User: The target is a VRR-NUC domain-containing protein from a Porphyromonadaceae bacterium: MTQRTEADIQTEFFLKVRLLIKDIPDKLLYHVPNGEVRNVRVGAKLKRMGVVCGVPDVVLAIPNKSYHSLYIEFKACNGSQTKEQKEFQQQAEKAGSKYVICRSAYEAVKEIREYLNEK

The starting design is a 65-residue minibinder: GLSPEEEMKEDQEFFTGWLQRLFREAREEGDEEFADALEKVLKKAEKSEEYARDFMLDYLKFAFQ

Co-folded model of the target and the binder:
């Protein structure tokens, strides 16, 4: 059996959300490109265009009673945050956003339901 | 190379297979809500190629916007 990667979890997540959560405006739940190009020179160009290291995989740009947005970082199995991801988390939480790490599409849908339940 | 129509058919076959795999996994893991939703989509897709294509294209727009 092939183990699920972070990309596998993310693609399943978007399907599961599409099927199970009906009241999210399509443009306010999205994946943020995180510079996955193999060419190092392209990476340098992306940094010059304001691409930020450590940005999580998914943004829900809808406020609830407690937070003005939700960030979701996917991690396979025993994956951990990078330094840049921890720095992003600290800044996002200080600025009033919620940040969660999810290891399955199931967990991420649960987090979104809880988040939206506090609207 | 494949024509655009042949590529669409291959993409649809791959996508349907992926949904079927997710359905089996959801049942095995006890995720009955997700499994039930997938089953409804798979049944409709079996009855209508137009539905199957439209669902796949809608998902791709949503997930890869």
């Amino acid at each position: 059996m092939t183990q699920r990667t972070e990309a596998d979890i993310q693609t399943e997540f978007f399907l599961k959300v599409r099927l199970l959560i009906k009241d999210i405006p399509d443009k306010l739940l999205y994946h943020v490109p995180n510079g996955e190009v193999r060419n190092v020179r392209v990476g340098a160009k992306l940094k010059r265009m304001g691409v930020v290291c450590g940005v999580p995989d998914v943004v829900l740009a809808i406020p609830n009673k407690s937070y003005h947005s939700l960030y979701i970082e996917f991690k396979a199995c025993n994956g951990s945050q990078t330094k840049e991801q921890k720095e992003f988390q600290q800044q996002a939480e200080k600025a009033g956003s919620k940040y969660v790490i999810c290891r399955s599409a199931y967990e991420a849908v649960k987090e979104i339901r809880e988040y939206l339940n506090e609207k | 190379g494949l024509s655009p129509e042949e590529e669409m058919k291959e993409d649809q076959e791959f996508f349907t297979g992926w949904l079927q795999r997710l359905f089996r996994e959801a049942r095995e893991e006890g995720d009955e809500e997700f499994a039930d939703a997938l089953e409804k989509v798979l049944k409709k897709a079996e009855k209508s190629e137009e539905y199957a294509r439209d669902f796949m294209l809608d998902y791709l727009k949503f997930a890869f916007q």

Where do they meet?

Advisor: The binder's three helices cover a mostly helical site, with the target's Phe14, Leu15 and Leu19 forming a hydrophobic patch. Around it lie charged target residues, including Arg4, Glu12, Lys16, Arg18 and Arg113. All structures and outcomes here are a model's predictions, not laboratory measurements. Each step makes a swap in the baseline, the best design so far, and is judged against it.

User: Binder Leu38, in helix 2, rests against the target's Leu19. What does L38F do?

Advisor: Predicted affinity decreases sharply, and the baseline stays as it is. The binder can no longer be placed on the target with confidence, so there are no new contacts to read. The aromatic ring may be too bulky for the space that leucine fills.

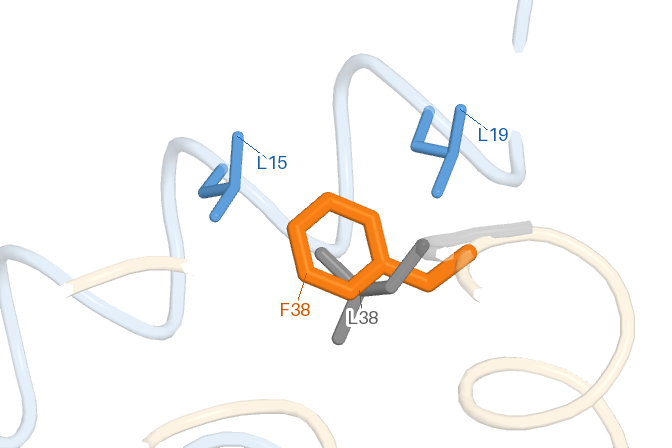
L38F beside target Leu15 and Leu19, with the old side chain in gray, the new one in orange and target residues in blue. Here and below, any dashes link polar atoms that lie close in one sampled model; the text goes by what most predictions agree on, which may be fewer bonds.

User: What about K9R? Binder Lys9, in helix 1, has no lasting contact with the target.

Advisor: The swap is predicted to be neutral and is not kept. Arginine does not engage the target either, and it preserves the positive charge, which probably explains why so little changes.

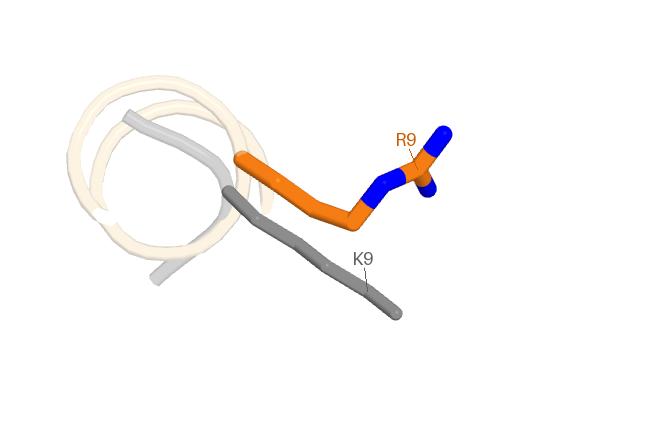
K9R, with no target residue near enough to draw.

User: Binder Phe34, in helix 2, lies against the target's Glu12, Leu15, Lys16 and Leu19. How does F34L fare?

Advisor: The modelled interface deteriorates, so Phe34 stays. Of those partners, leucine reaches only Lys16. Binder Glu29 also loses its salt bridge to target Arg4, and binder Asp31 its packing against target Tyr106. The broad ring seems to span this part of the target helix and steady the neighboring contacts.

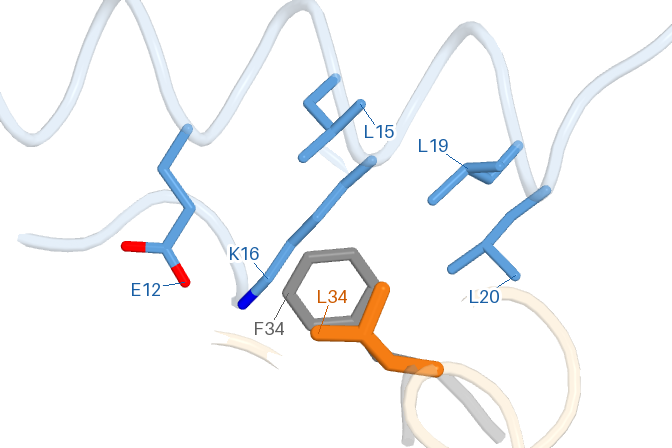
F34L with target Glu12, Leu15, Lys16, Leu19 and Leu20.

User: In helix 3, binder Tyr59 hydrogen-bonds to the backbone of target Thr11 and touches target Phe14 and Leu15. What happens with Y59F?

Advisor: This variant is expected to be a weaker binder and is set aside. Phenylalanine sits against Thr11, Phe14 and Leu15, but it has no hydroxyl to offer the backbone. The missing hydrogen bond is the likely cost.

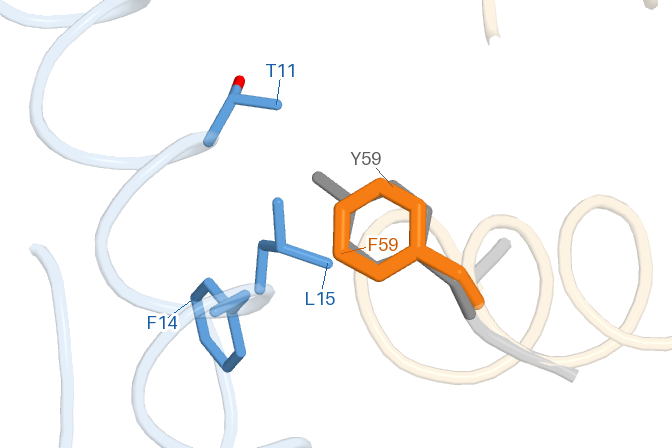
Y59F with target Thr11, Phe14 and Leu15.

User: And E13K? Binder Glu13, in helix 1, has no regular partner on the target.

Advisor: Predicted affinity increases, and E13K enters the baseline. Lys13 has no regular partner either, so contacts do not explain the gain. Reversing a charge might ease repulsion within this acidic stretch of the binder, but that is conjecture.

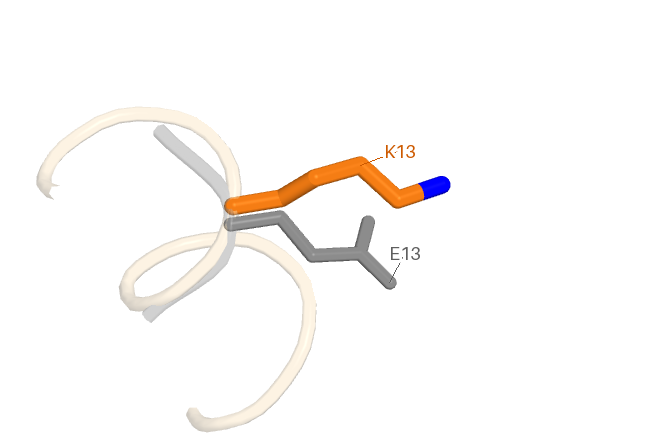
E13K, with no target residue within drawing range.

User: Binder Arg53, in helix 3, makes no consistent contact with the target. What comes of R53K?

Advisor: It ranks about level with the baseline, which keeps arginine. Lys53 also stays out of the interface, and either positive side chain appears to serve here.

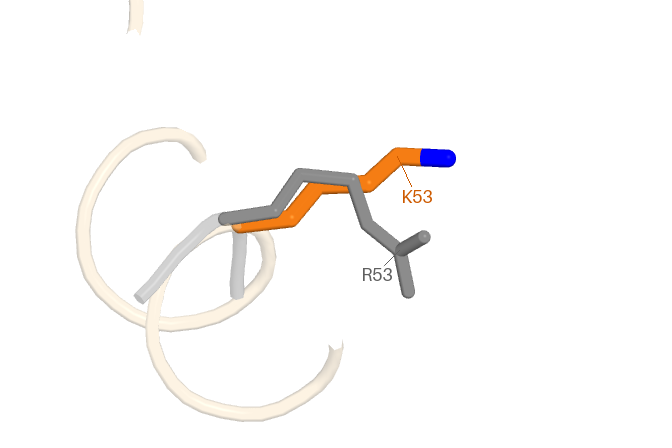
R53K, with no target residue close enough to show.

User: Binder Phe62, in helix 3, touches the target's Phe14, Arg18 and Asp26. What does F62L do?

Advisor: The swap is predicted to be deleterious and is dropped. Leucine holds no stable contact with the target. Binder Phe34 and Phe55 also lose touch with target Leu15, binder Tyr59 loses its hydrogen bond, and binder Glu25 comes near the similarly charged target Glu12. Such scattered changes suggest that the ring helps set how the whole binder sits.

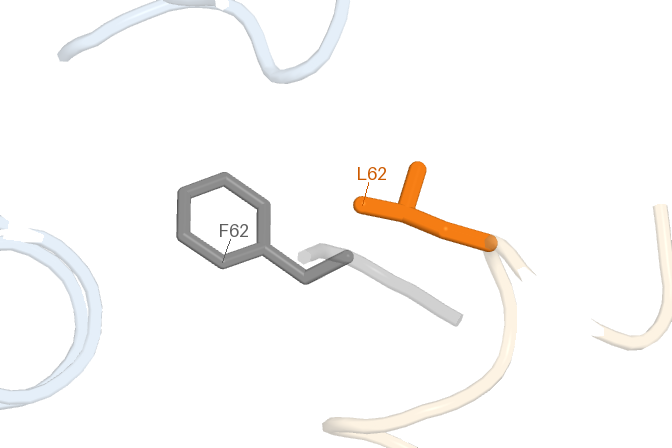
F62L, with the old binder laid onto the new pose and no target residue near enough to draw.

User: In helix 2, binder Glu33 leans on target Leu20 and forms a salt bridge with target Arg113. How about E33D?

Advisor: The design ranks lower, so glutamate remains. Aspartate only grazes Leu20, and the salt bridge is gone. It carries the same charge on a side chain one methylene shorter, so reach is probably what matters.

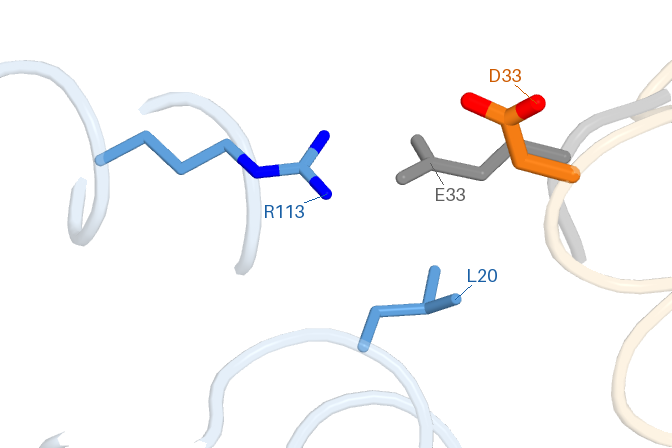
E33D with target Leu20 and Arg113.

User: What does Y59F do now that the baseline carries E13K? Binder Tyr59 still bonds to the target's Thr11 backbone and contacts its Phe14 and Leu15.

Advisor: Predicted affinity decreases here too, and tyrosine is retained. The new ring keeps Phe14 and Leu15 as partners but cannot make the hydrogen bond. The same result in both backgrounds strengthens the case for the hydroxyl.

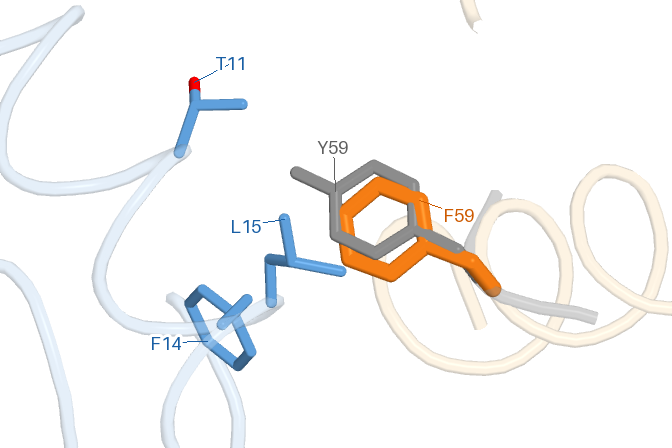
Y59F beside target Thr11, Phe14 and Leu15.

User: What about F62M, replacing the binder ring that meets target Phe14, Arg18 and Asp26?

Advisor: The modelled interface deteriorates, and the baseline is unchanged. Methionine reaches Arg18 and Asp26 but misses Phe14. Binder Tyr59 picks up target Arg18 while losing Phe14 and its hydrogen bond, binder Phe55 leaves target Leu15, and binder Glu25 approaches target Glu12. Since leucine and methionine are both hydrophobic, the flat aromatic shape seems to be what counts.

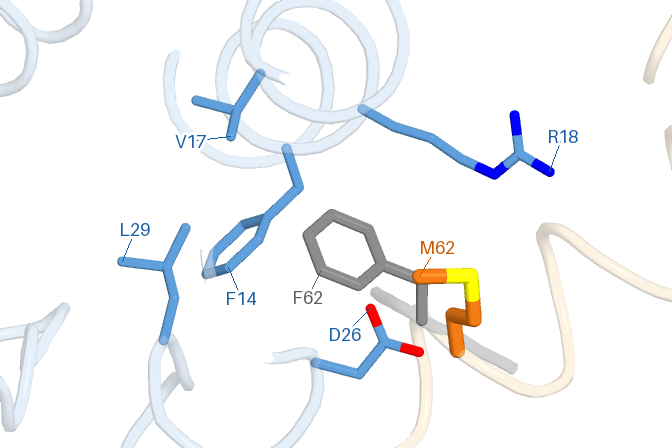
F62M with target Phe14, Val17, Arg18, Asp26 and Leu29.

User: Binder Leu22, in helix 1, sits against target Glu12. What is the effect of L22K?

Advisor: The modelled interface improves, and L22K joins E13K in the baseline. Lysine still lies along Glu12, now forms a salt bridge with it, and also reaches target Leu15, as does binder Leu38. There are possible costs, with Lys22 near target Arg4 and binder Glu25 near Glu12. The likely advantage is that lysine's carbon chain preserves the packing while its charged tip pairs with the acid, outweighing those like-charge approaches.

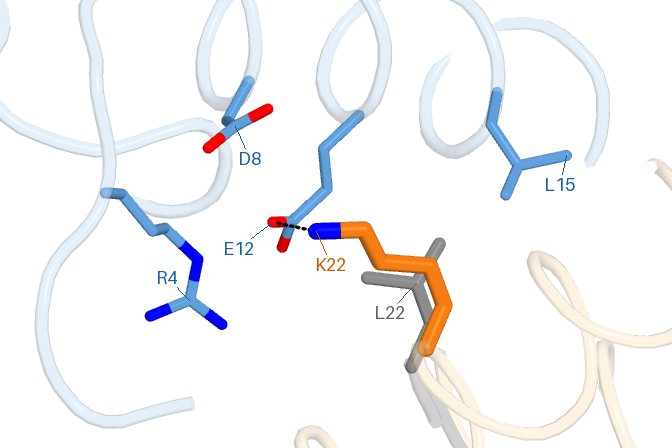
L22K with target Arg4, Asp8, Glu12 and Leu15.

User: Binder Leu38 now touches both Leu15 and Leu19 of the target. How does L38V compare?

Advisor: It is expected to be a weaker binder and is not carried forward. Valine loses Leu15 and just brushes Leu19. It is probably too short to fill the space, and its beta-branched shape is also less suited to a helix.

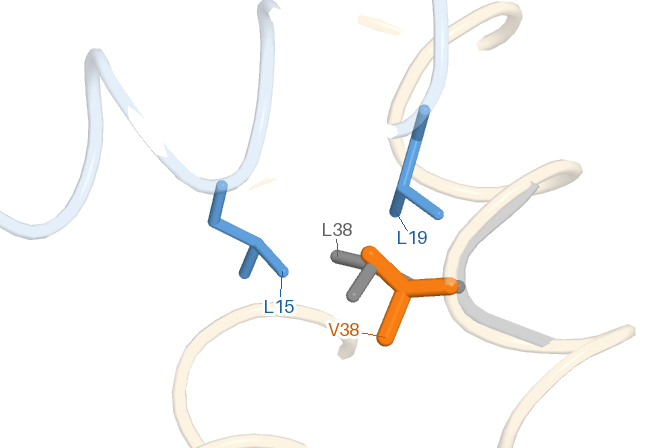
L38V with target Leu15 and Leu19.

User: What happens with Q12M? Binder Gln12, in helix 1, has no persistent contact across the interface.

Advisor: This step ranks lower, so glutamine stays. Methionine makes no such contact either, which leaves the result unexplained. An effect on the binder's own structure is one possibility.

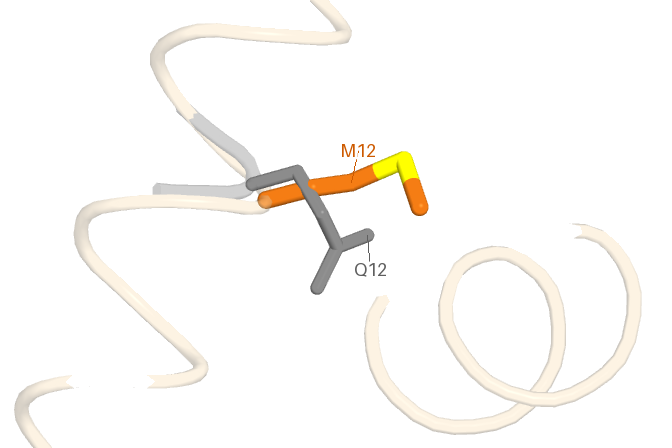
Q12M, with no target residue close enough to appear.

User: And Q20E? Binder Gln20, on the same helix, also lacks a steady partner on the target.

Advisor: Predicted affinity is essentially unchanged, and the swap is not adopted. Glutamate finds no partner either, so the added charge presumably has little influence on the site.

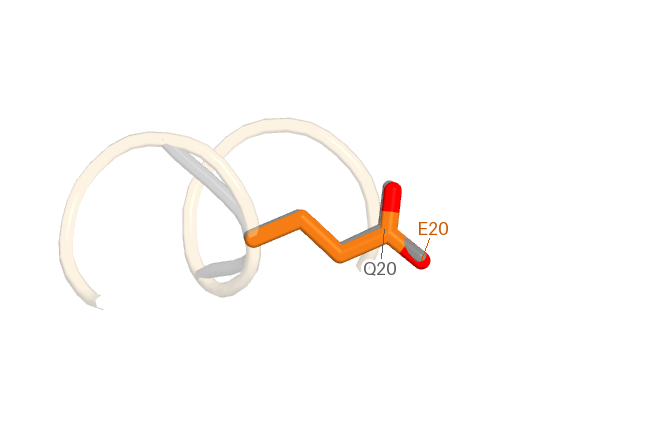
Q20E, with no target residue in drawing range.

User: What does L38W do to the binder leucine that contacts target Leu15 and Leu19?

Advisor: It is predicted to be strongly deleterious, and Leu38 remains. No reliable arrangement of the complex emerges. Taken with phenylalanine and valine, this suggests a space fitted to leucine, where overfilling costs more than underfilling.

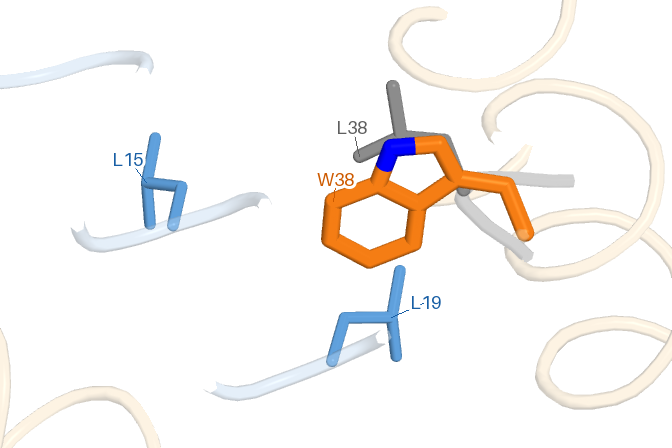
L38W with target Leu15 and Leu19.

User: Binder Lys61, in helix 3, has no sustained contact with the target. How does K61D fare?

Advisor: The design ranks higher, so the baseline now carries K61D along with E13K and L22K. Asp61 does not engage the target directly, and the contacts offer no explanation. A longer-range attraction to positive target residues is plausible, though unproven.

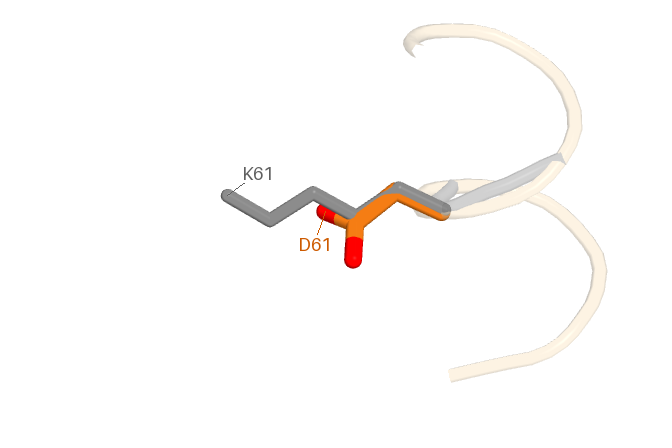
K61D, with no target residue near enough to show.

User: Binder Ala63, in helix 3, touches target Phe14. What about A63L?

Advisor: The swap is predicted to be neutral, and alanine stays. Leucine keeps Phe14 and adds target Thr11. There seems to be room for a larger side chain near this end of the binder, but an extra contact need not bring a gain.

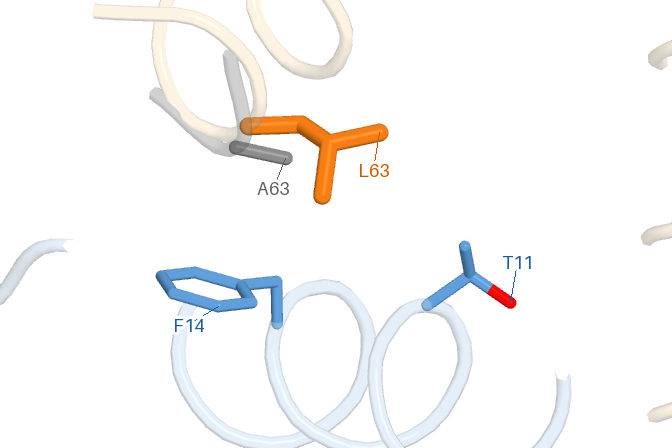
A63L with target Thr11 and Phe14.

User: Binder Asp31, in the loop between helices 1 and 2, forms a salt bridge with target Lys16 and rests against target Tyr106. What does D31W do?

Advisor: The variant is expected to be a much weaker binder and is discarded. Its position on the target is too uncertain to describe contacts. Tryptophan removes the charge that pairs with Lys16, adds considerable bulk and may distort the loop, and this swap cannot separate those effects.

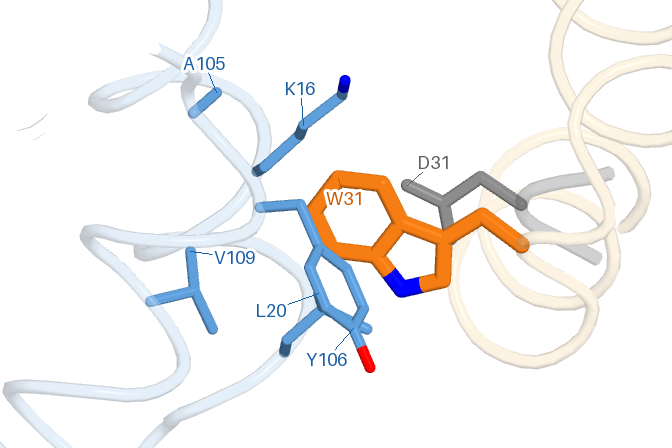
D31W with target Lys16, Leu20, Ala105, Tyr106 and Val109.

User: In helix 3, binder Phe55 lies against target Leu15 and Leu19. What comes of F55V?

Advisor: Predicted affinity decreases, so Phe55 is kept. Valine has no dependable contact with the target, and binder Leu38 loses Leu15, although binder Gln65 gains a contact with target Lys27. The smaller side chain probably leaves the hydrophobic patch less well covered.

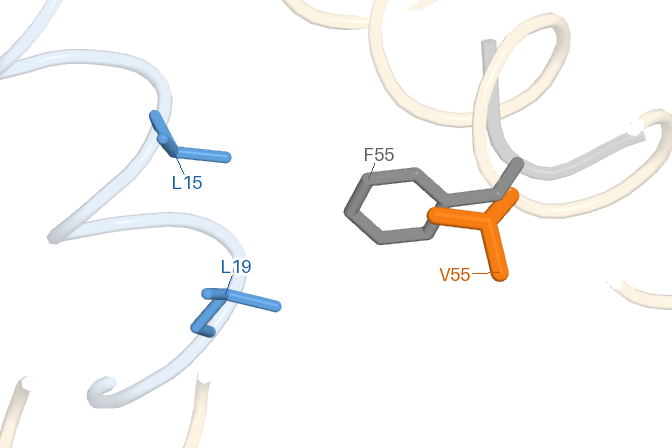
F55V with target Leu15 and Leu19.

User: Which design ranks highest overall?

Advisor: The one carrying E13K, L22K and K61D ranks far higher than the start and has a confidently predicted interface. Its sequence is: GLSPEEEMKEDQKFFTGWLQRKFREAREEGDEEFADALEKVLKKAEKSEEYARDFMLDYLDFAFQ

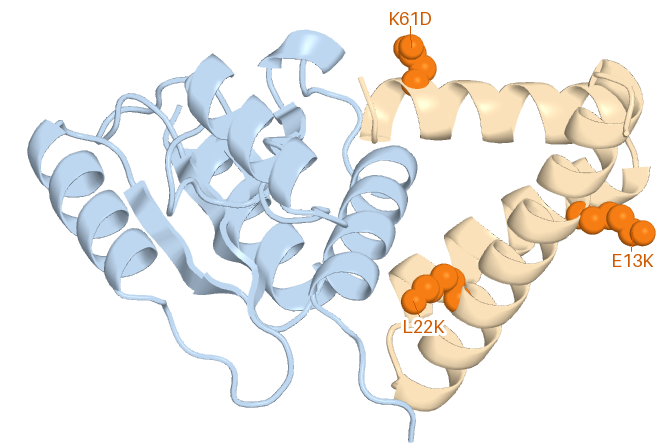
The final complex, with the target in pale blue, the binder in pale orange and the side chains that differ from the start as orange spheres.

User: What does this target want from a binder?

Advisor: The predictions favor closely fitted hydrophobic cover over the target's Phe14, Leu15 and Leu19. On the binder, that means phenylalanine at 34, 55 and 62, leucine at 38, and tyrosine at 59 for its hydrogen bond to the target's Thr11 backbone. Binder Trp18, Leu19 and Ala37 also cover the patch, though no swap tests them.

Around that patch, the predictions favor complementary charges with enough reach: binder Lys22 for target Glu12, binder Asp31 for target Lys16, and binder Glu33 for target Arg113. The modelled salt bridges from binder Glu25 and Glu29 to target Arg4, and from binder Asp58 to target Arg18, are untested, as are the hydrogen bonds from binder Gln65 to the target backbone. Lysine at binder position 13 and aspartate at 61 are also favored, while methionine at 12 is disfavored, all without an explanation from direct contacts.

The predictions argue against trading the binder's interface phenylalanines for nonaromatic side chains, removing the hydroxyl at 59, or shortening residues 33 and 38. They weigh most heavily against a bulky ring at 38 or tryptophan at 31.